Interviewer: The target is a DUF2501 domain-containing protein from Lysobacter: MKVHLPGLLALAVLAGSGCASSVPAAALVLPVLDSSVAGNIAGTLEYCVKNNYLSADAVSGVKDRLLEKVPGQGGFDKGEGGLLTGSDGKTFDLKGATSDVRRKACQQVLGAAGSLI

The starting minibinder is: NEKREKAIKEVLDLAEFFQFMGDEPEEIAAQFEEEAEEFEDEEIREAMRRAIEVLKETGSPEEFVNALKEALEALLQ

Predicted starting complex, target first:
Amino acid sequence: MKVHLPGLLALAVLAGSGCASSVPAAALVLPVLDSSVAGNIAGTLEYCVKNNYLSADAVSGVKDRLLEKVPGQGGFDKGEGGLLTGSDGKTFDLKGATSDVRRKACQQVLGAAGSLI
Amino acid sequence: NEKREKAIKEVLDLAEFFQFMGDEPEEIAAQFEEEAEEFEDEEIREAMRRAIEVLKETGSPEEFVNALKEALEALLQ
């Protein structure tokens, strides 16, 4: 199922999709966000919640399952600081991006986390 | 003006995020093409489309970003 941002009903729906759907979120393939960086993904989700790009309700189930099911806990602190890290070692600094891109990145990270659990 | 400068920064940040994601060039092109339609400035949209063509022709996200930067910086002259 392919969905379009910004229109997708990512199942989190809380932010951008308010509804309907807009088209469903693109399931962007994020090969650099795999289980080896699960701790950083979890921290990045916490950053996104703290900065109001994602709701705590949308994130909490995914974050808990992610930390429970995958062993990689490293990088959580960096993710909480907004430094998204890929398995290839590249980083994306959410704090430096414009707010619209930061919001899109948060939504993509949530989708990636969901597909890992 | 100020709106254009803001939009150009958003486009460049978006391109850098897609490059970070490591998707195949075809997926990057498709998603960037969808994002292009959300920008009101036709010259920015044309710059985005030209960079997408570079990405499709070369398969190189680096050349995509370089072409995009060159075209958008020309709009700020």
């Amino acid at each position: 199922m392919k969905v379009h941002l910004p229109g997708l009903l990512a199942l989190a729906v809380l932010a951008g999709s308010g509804c309907a759907s807009s088209v469903p979120a693109a399931a962007l393939v994020l090969p650099v966000l795999d289980s080896s960086v699960a701790g950083n993904i979890a921290g990045t989700l916490e950053y996104c919640v703290k900065n109001n790009y994602l709701s705590a309700d949308a994130v909490s189930g995914v974050k808990d399952r992610l930390l429970e099911k995958v062993p990689g806990q490293g990088g959580f602190d960096k993710g909480e600081g907004g430094l998204l890290t890929g398995s290839d070692g590249k980083t994306f600094d959410l704090k430096g991006a414009t707010s619209d891109v930061r919001r899109k990145a948060c939504q993509q990270v949530l989708g990636a986390a969901g597909s890992l659990i | 003006n100020e709106k254009r400068e803001k939009a150009i920064k958003e486009v460049l940040d978006l391109a850098e995020f897609f490059q970070f994601m490591g998707d195949e060039p075809e997926e990057i092109a498709a998603q960037f093409e969808e994002e292009a339609e959300e920008f009101e400035d036709e010259e920015i949209r044309e710059a985005m489309r030209r960079a997408i063509e570079v990405l499709k022709e070369t398969g190189s996200p680096e050349e995509f970003v370089n072409a995009l930067k060159e075209a958008l910086e020309a709009l700020l002259q």

All structures and binding effects here are computed predictions, not measurements.

Suppose the binder's Met21, which rests against target Leu30, receives the edit Met21→Ile. What happens to binding?

Designer: Probably little change, so the incumbent stays. Ile21 keeps that contact and adds target Leu28, suggesting that either aliphatic side chain suits this greasy patch.

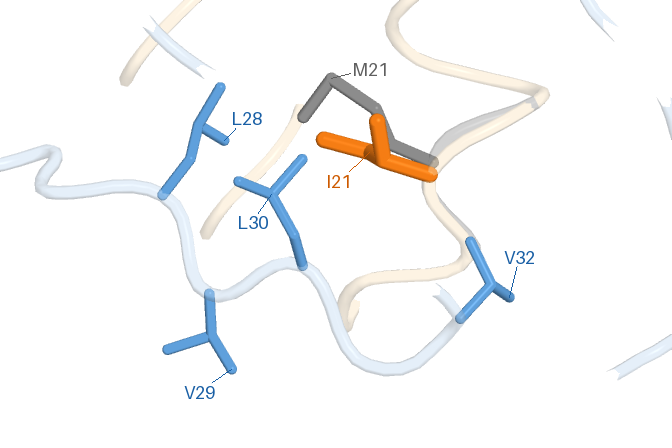
Met21→Ile, with the old side chain gray, the new one orange, and target Leu28, Val29, Leu30 and Val32 blue. Dashes in these pictures mark polar contacts in a single prediction; the text goes by what most predictions agree on, which may be fewer bonds.

Interviewer: Phe17, on the binder's first helix, lies against target Phe92, Ala105 and Gln108. Is a variant with Phe17→His and Met21→Tyr predicted to bind more strongly?

Designer: No, it appears to bind far more weakly, and no reliable pose emerges. Both edits add polarity at largely nonpolar contacts, but either could be responsible.

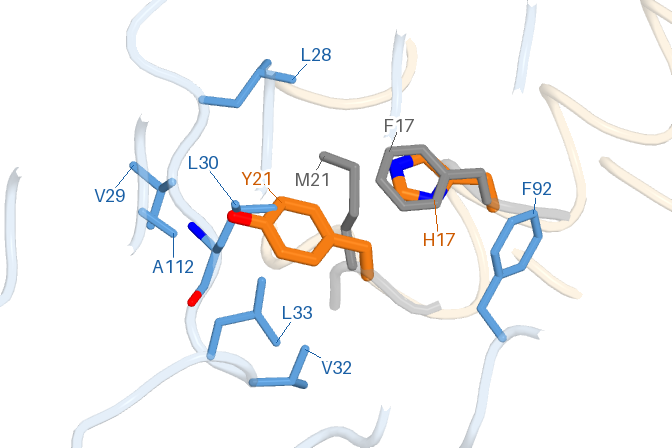
Phe17→His and Met21→Tyr, overlaid on the incumbent's pose near target Leu30, Val32 and Phe92.

Interviewer: Glu34, on the binder's second helix, hydrogen-bonds to target His4. Which way does Glu34→Asp shift predicted affinity?

Designer: Neither way; it is likely unchanged. The shorter Asp34 has no lasting target contact, so that bond seems dispensable.

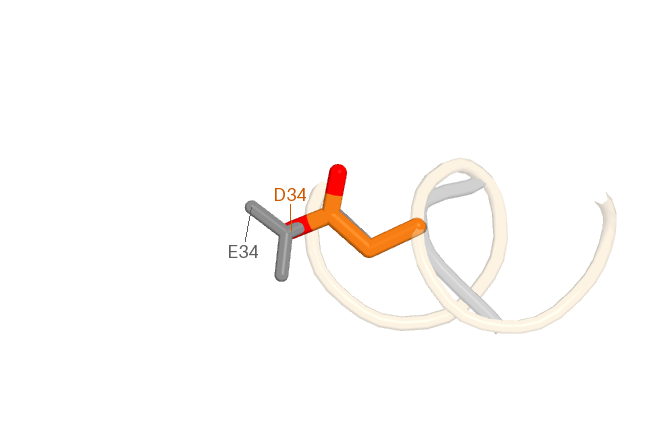
Glu34→Asp, with no target residue near enough to show.

Interviewer: Binder Asp13 touches target Ala97 and Val101 and hydrogen-bonds to the Thr98 backbone. Is Asp13→Leu with Met21→Tyr an upgrade?

Designer: No, it's a large predicted downgrade, with no dependable pose. Leucine's side chain cannot make that bond, which may matter, but the bulky tyrosine is also a suspect.

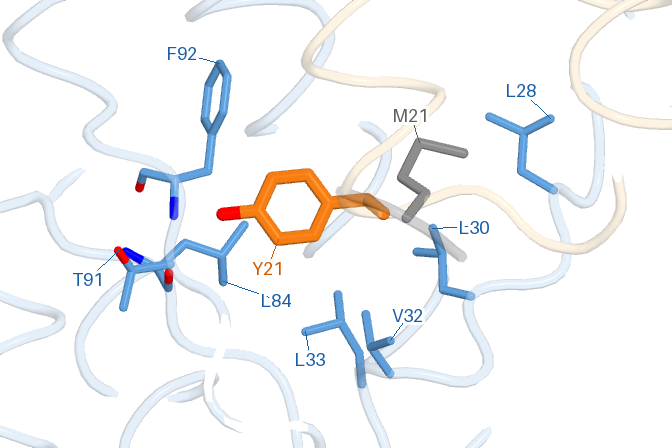
Met21→Tyr, overlaid on the incumbent's pose near target Leu30, Val32 and Leu33.

Interviewer: Suppose Glu34→Val removes the binder's partner for target His4. What happens?

Designer: Binding probably changes little. Val34 makes no stable contact, the pose moves, and binder Glu35 stops resting against target Lys104, all at no evident cost.

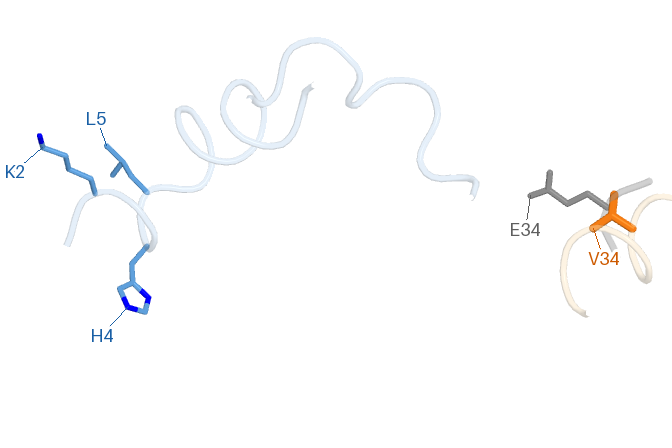
Glu34→Val near target Lys2, His4 and Leu5.

Interviewer: Is Phe17→Ile alone, replacing the ring beside target Phe92, predicted to bind more strongly?

Designer: No, it appears far weaker, with no convincing pose. Isoleucine is hydrophobic too, so the site seems to need phenylalanine's reach or flat aromatic face.

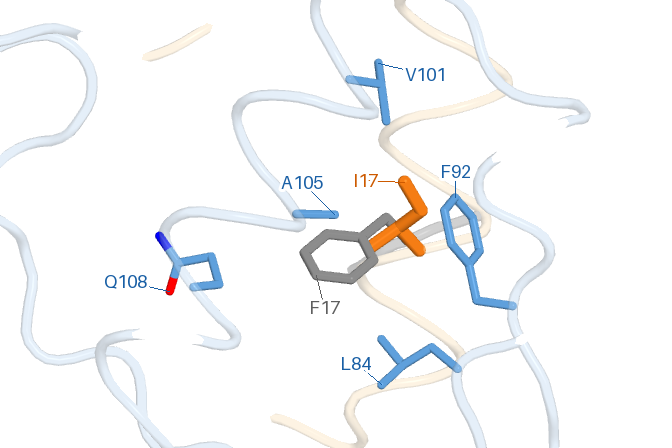
Phe17→Ile, overlaid on the incumbent's pose near target Phe92, Ala105 and Gln108.

Interviewer: Binder Glu10 touches target Thr98 and sits near Asp100, while binder Glu16 grazes target Phe92. Predict how Glu10→Thr with Glu16→Gln shifts affinity.

Designer: Upward; affinity likely rises, and this becomes the incumbent. Thr10 hydrogen-bonds to target Thr98, though a shift in pose takes binder Phe20 off target Val32. Relieving repulsion from Asp100 is a plausible reason, but neither edit is isolated.

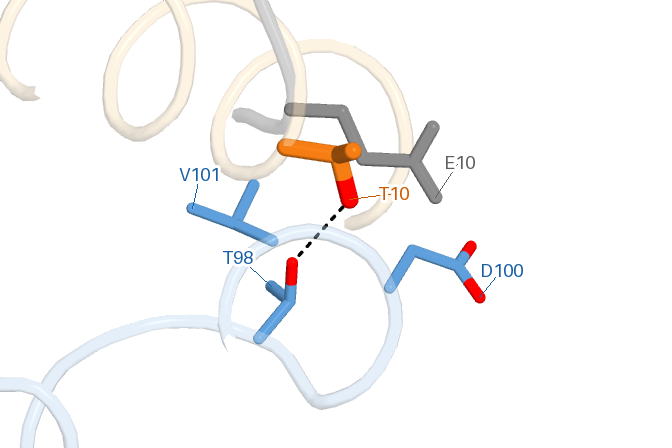
Glu10→Thr near target Thr98, Asp100 and Val101.

Interviewer: Lys6, early in the binder's first helix, only brushes target Thr98. Is Lys6→Tyr an upgrade?

Designer: Yes, it's a predicted upgrade, and it is kept. Tyr6 lies against target Thr98 and Asp100 and hydrogen-bonds to Ser99 and Asp100, including the latter's backbone. A ring tipped with a hydroxyl seems to suit the polar start of this target helix. The pose also adjusts, bringing binder Phe20 and Asp23 against target Val32 and Val29, respectively.

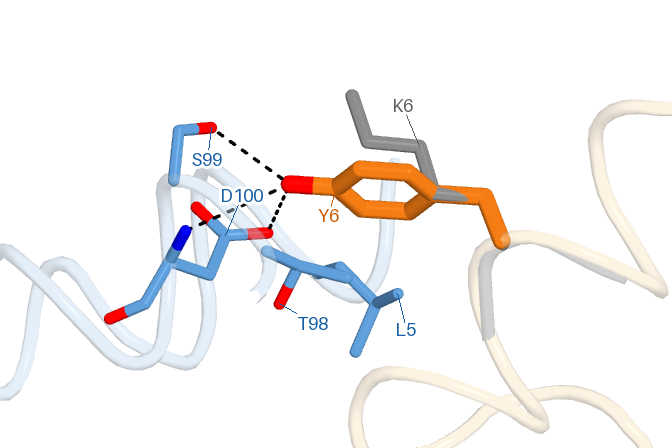
Lys6→Tyr near target Thr98, Ser99 and Asp100.

Interviewer: Binder Leu14 now touches target Lys104, and Phe17 still meets target Phe92. Suppose Leu14→Glu and Phe17→Tyr are introduced together. What happens?

Designer: Binding probably weakens greatly, and no trustworthy pose remains. Glutamate could in principle pair with lysine, but burying a charge or an extra hydroxyl may cost too much. The two effects can't be separated.

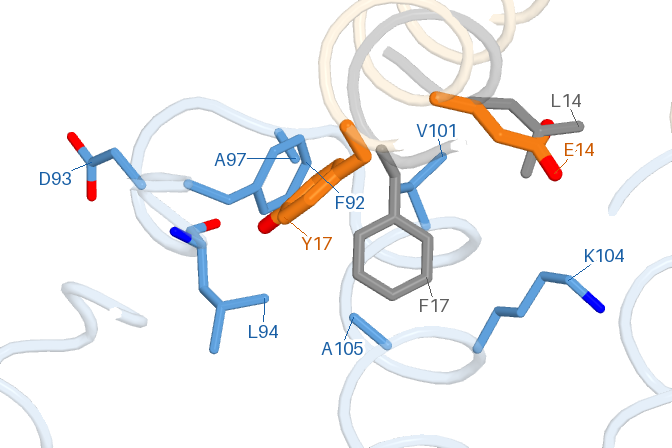
Leu14→Glu and Phe17→Tyr, overlaid on the incumbent's pose near target Phe92, Val101 and Lys104.

Interviewer: Binder Lys3 has no lasting target contact. Is the Lys3→Ala variant predicted to bind more strongly?

Designer: No, it appears comparable. Ala3 is equally unengaged, and a shift that parts binder Asp23 from target Val29 seems harmless.

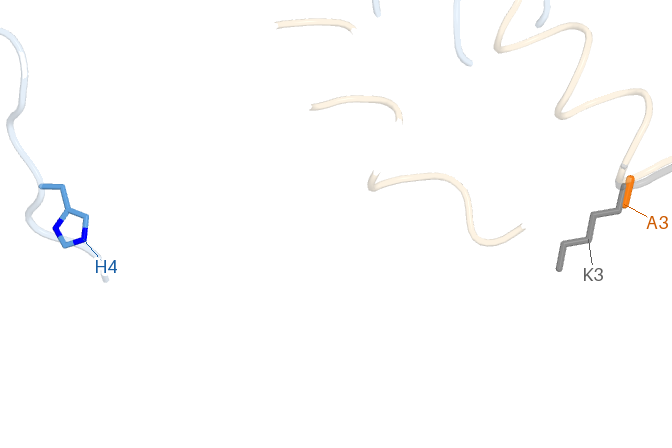
Lys3→Ala near target His4.

Interviewer: Gly22, in the loop after the binder's first helix, skims target Pro31 and Val32. Which way does Gly22→Met shift predicted affinity?

Designer: Upward, making this the incumbent. Met22 itself holds no steady contact, but the binder resettles: its Leu14 gains target Val101, its Gln16 meets target Phe92, and its Gln19 backbone hydrogen-bonds to target Lys90, while its Asp23 leaves target Val29. Replacing flexible glycine may help indirectly by restricting the loop.

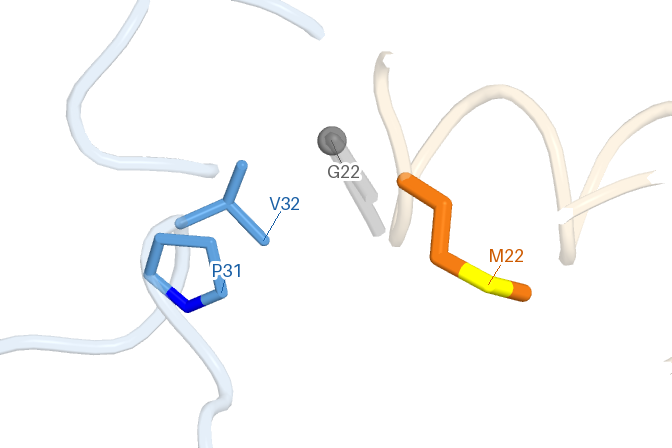
Gly22→Met near target Pro31 and Val32.

Interviewer: Binder Glu34 now has no regular partner on the target. Is Glu34→Gln an upgrade?

Designer: No, it's a predicted sideways move. Gln34 finds no partner either, and binder Met21 slips off target Leu30 as the pose changes. The charge here seems unimportant.

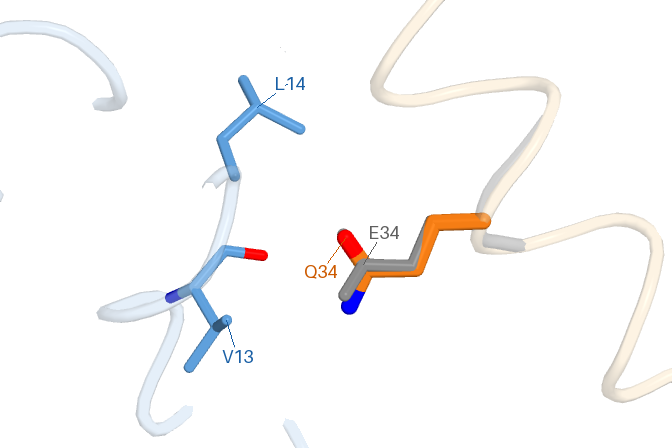
Glu34→Gln near target Val13 and Leu14.

Interviewer: Binder Phe20 nestles among target Val32, Leu33 and the strands spanning Leu84 to Gly86 and Lys90 to Phe92. Suppose Phe20→Trp comes with Phe17→Met. What happens?

Designer: Binding probably weakens. Met17 keeps target Phe92 and Ala105 but loses Gln108. Trp20 hydrogen-bonds to the target's Lys90 backbone but gives up Thr85 and Gly86, and binder Gln16, Gln19 and Met21 lose contacts too. The phenylalanine pair seems to fit better, though each edit's share is unknown.

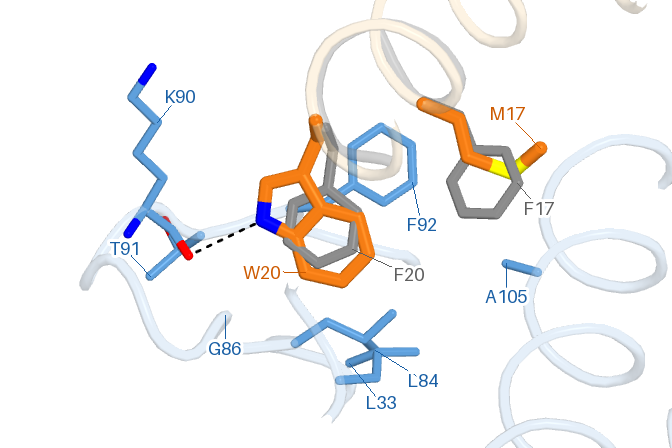
Phe20→Trp and Phe17→Met near target Leu84, Lys90, Phe92 and Ala105.

Interviewer: Glu24, in the binder's loop, makes no stable target contact. Is Glu24→Ser predicted to strengthen binding?

Designer: No, it appears comparable. Ser24 stays free as well. In the altered pose, binder Phe20 and Met21 leave target Leu33, and Met21 also leaves target Leu30, suggesting those contacts are secondary.

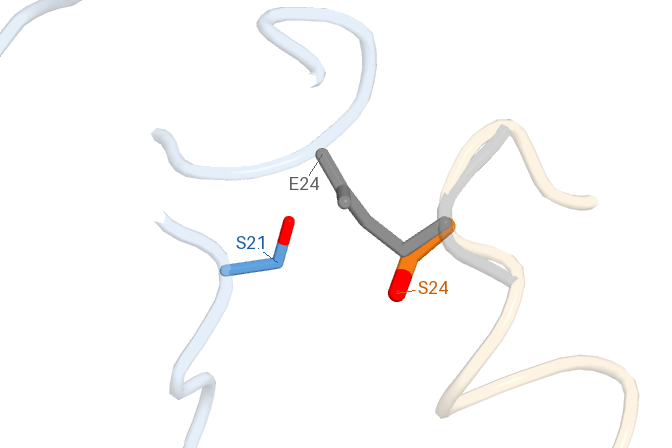
Glu24→Ser near target Ser21.

Interviewer: Binder Tyr6 engages target Thr98 and Asp100, and binder Gln19 bonds through its backbone to target Lys90. Predict how Tyr6→Gln with Gln19→Trp shifts affinity.

Designer: Downward; affinity likely drops. Gln6 merely grazes Thr98, whereas Trp19 preserves the backbone bond. That points to the lost tyrosine without proving it.

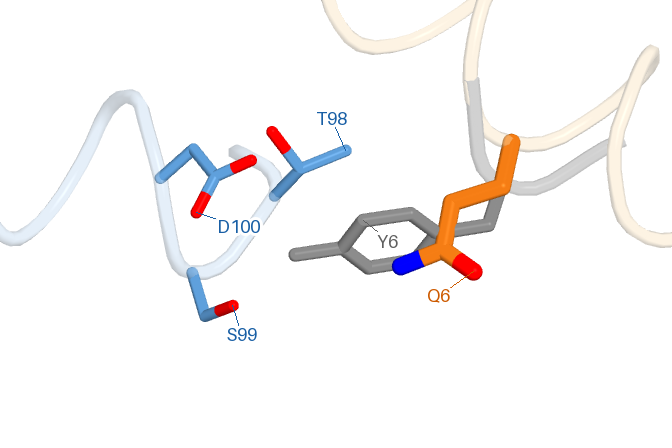
Tyr6→Gln near target Thr98, Ser99 and Asp100.

Interviewer: Neither Ile8 nor Glu34 of the binder holds on to the target. Is Ile8→Ala with Glu34→Ala an upgrade?

Designer: No, it's expected to be a sideways move. The pose shifts, but neither alanine engages the target, which probably explains the tolerance.

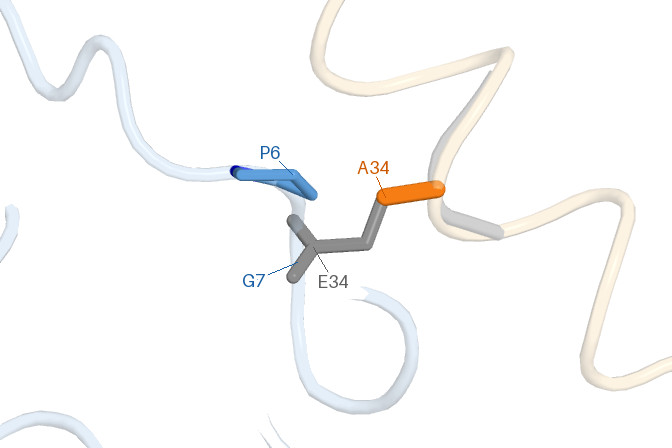
Glu34→Ala near target Pro6 and Gly7.

Interviewer: Binder Lys9 touches target Thr98 and hydrogen-bonds to the Gly96 backbone, while binder Thr10 bonds to Thr98. Suppose Lys9→Ala and Thr10→Trp are introduced. What happens?

Designer: Binding probably weakens sharply. Both bonds disappear, and Ala9 scarcely reaches Thr98. Trp10 lies against target Asp100 and Val101, while binder Tyr6 loses its packing and backbone bond with Asp100, and binder Gln16 leaves target Phe92. A new bond from binder Asp13 to Thr98 doesn't compensate. Tryptophan may crowd Tyr6, but losing lysine could matter too.

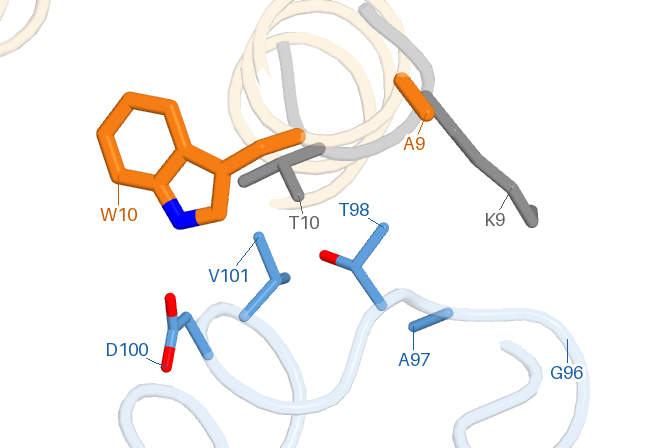
Lys9→Ala and Thr10→Trp near target Gly96, Thr98, Asp100 and Val101.

Interviewer: Binder Leu14 rests on target Val101 and Lys104, and Gln19 has its bond to target Lys90. Is Leu14→Phe with Gln19→Ile predicted to bind more strongly?

Designer: No, it appears comparable. Both positions keep those contacts, plausibly because Phe14 is still hydrophobic and Ile19 bonds through its backbone. Binder Thr10 gains packing on target Thr98, while binder Gln16, Phe20 and Asp23 give up contacts, including a salt bridge to Lys90.

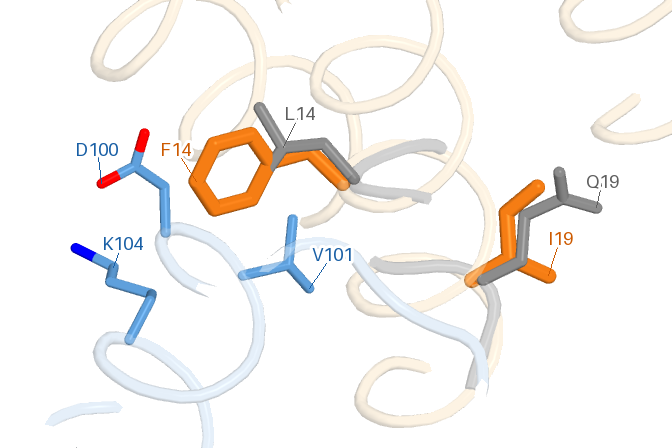
Leu14→Phe and Gln19→Ile with target Asp100, Val101 and Lys104.

Interviewer: Lys69, on the binder's fourth helix, lacks a steady target contact. Which way does Lys69→Arg shift predicted affinity?

Designer: Neither way; it is likely unchanged. Arginine keeps the charge and stays off the interface.

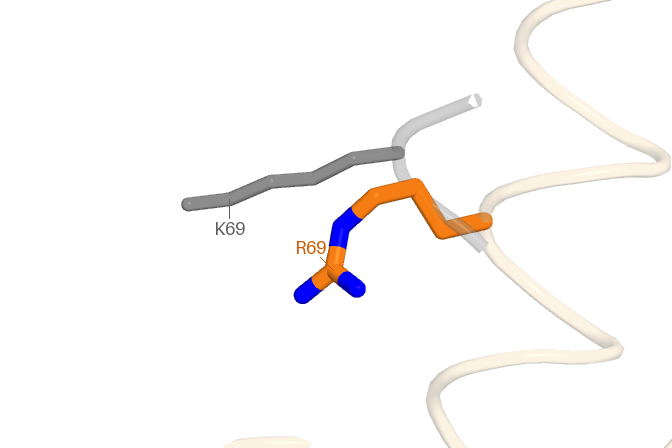
Lys69→Arg, with no target residue near enough to show.

Interviewer: Which design comes out best overall?

Designer: The one carrying Lys6→Tyr, Glu10→Thr, Glu16→Gln and Gly22→Met, which has a confidently modelled interface and is predicted to bind far better than the start: NEKREYAIKTVLDLAQFFQFMMDEPEEIAAQFEEEAEEFEDEEIREAMRRAIEVLKETGSPEEFVNALKEALEALLQ

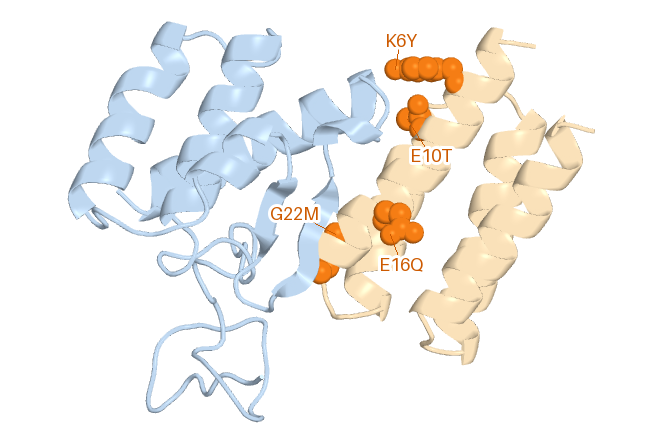
The final complex, with the target pale blue, the binder pale orange and the changed side chains as orange spheres.

Interviewer: What does this target want from a binder?

Designer: The predictions favor an interface carried by the binder's first helix. Its Phe17 and Phe20 cover the region around target Phe92, and a hydrophobic residue at 14, leucine or phenylalanine, meets target Val101 and Lys104. Along target Gly96 to Asp100, they favor hydrogen-bonding binder residues: Tyr6, Lys9, a small neutral Thr10 and Asp13. Neutral Gln16 accompanies these, and methionine is preferred to glycine at 22, apparently indirectly. Binder positions 3, 8, 24, 34 and 69 seem indifferent to the edits tried.

The clearest thing to avoid is replacing Phe17. With less certainty, since the edits come paired, the predictions also disfavor an acid or a bulky ring at 10, an acid at 14, tryptophan at 20, tyrosine at 21, and giving up Tyr6, Lys9 or Asp13.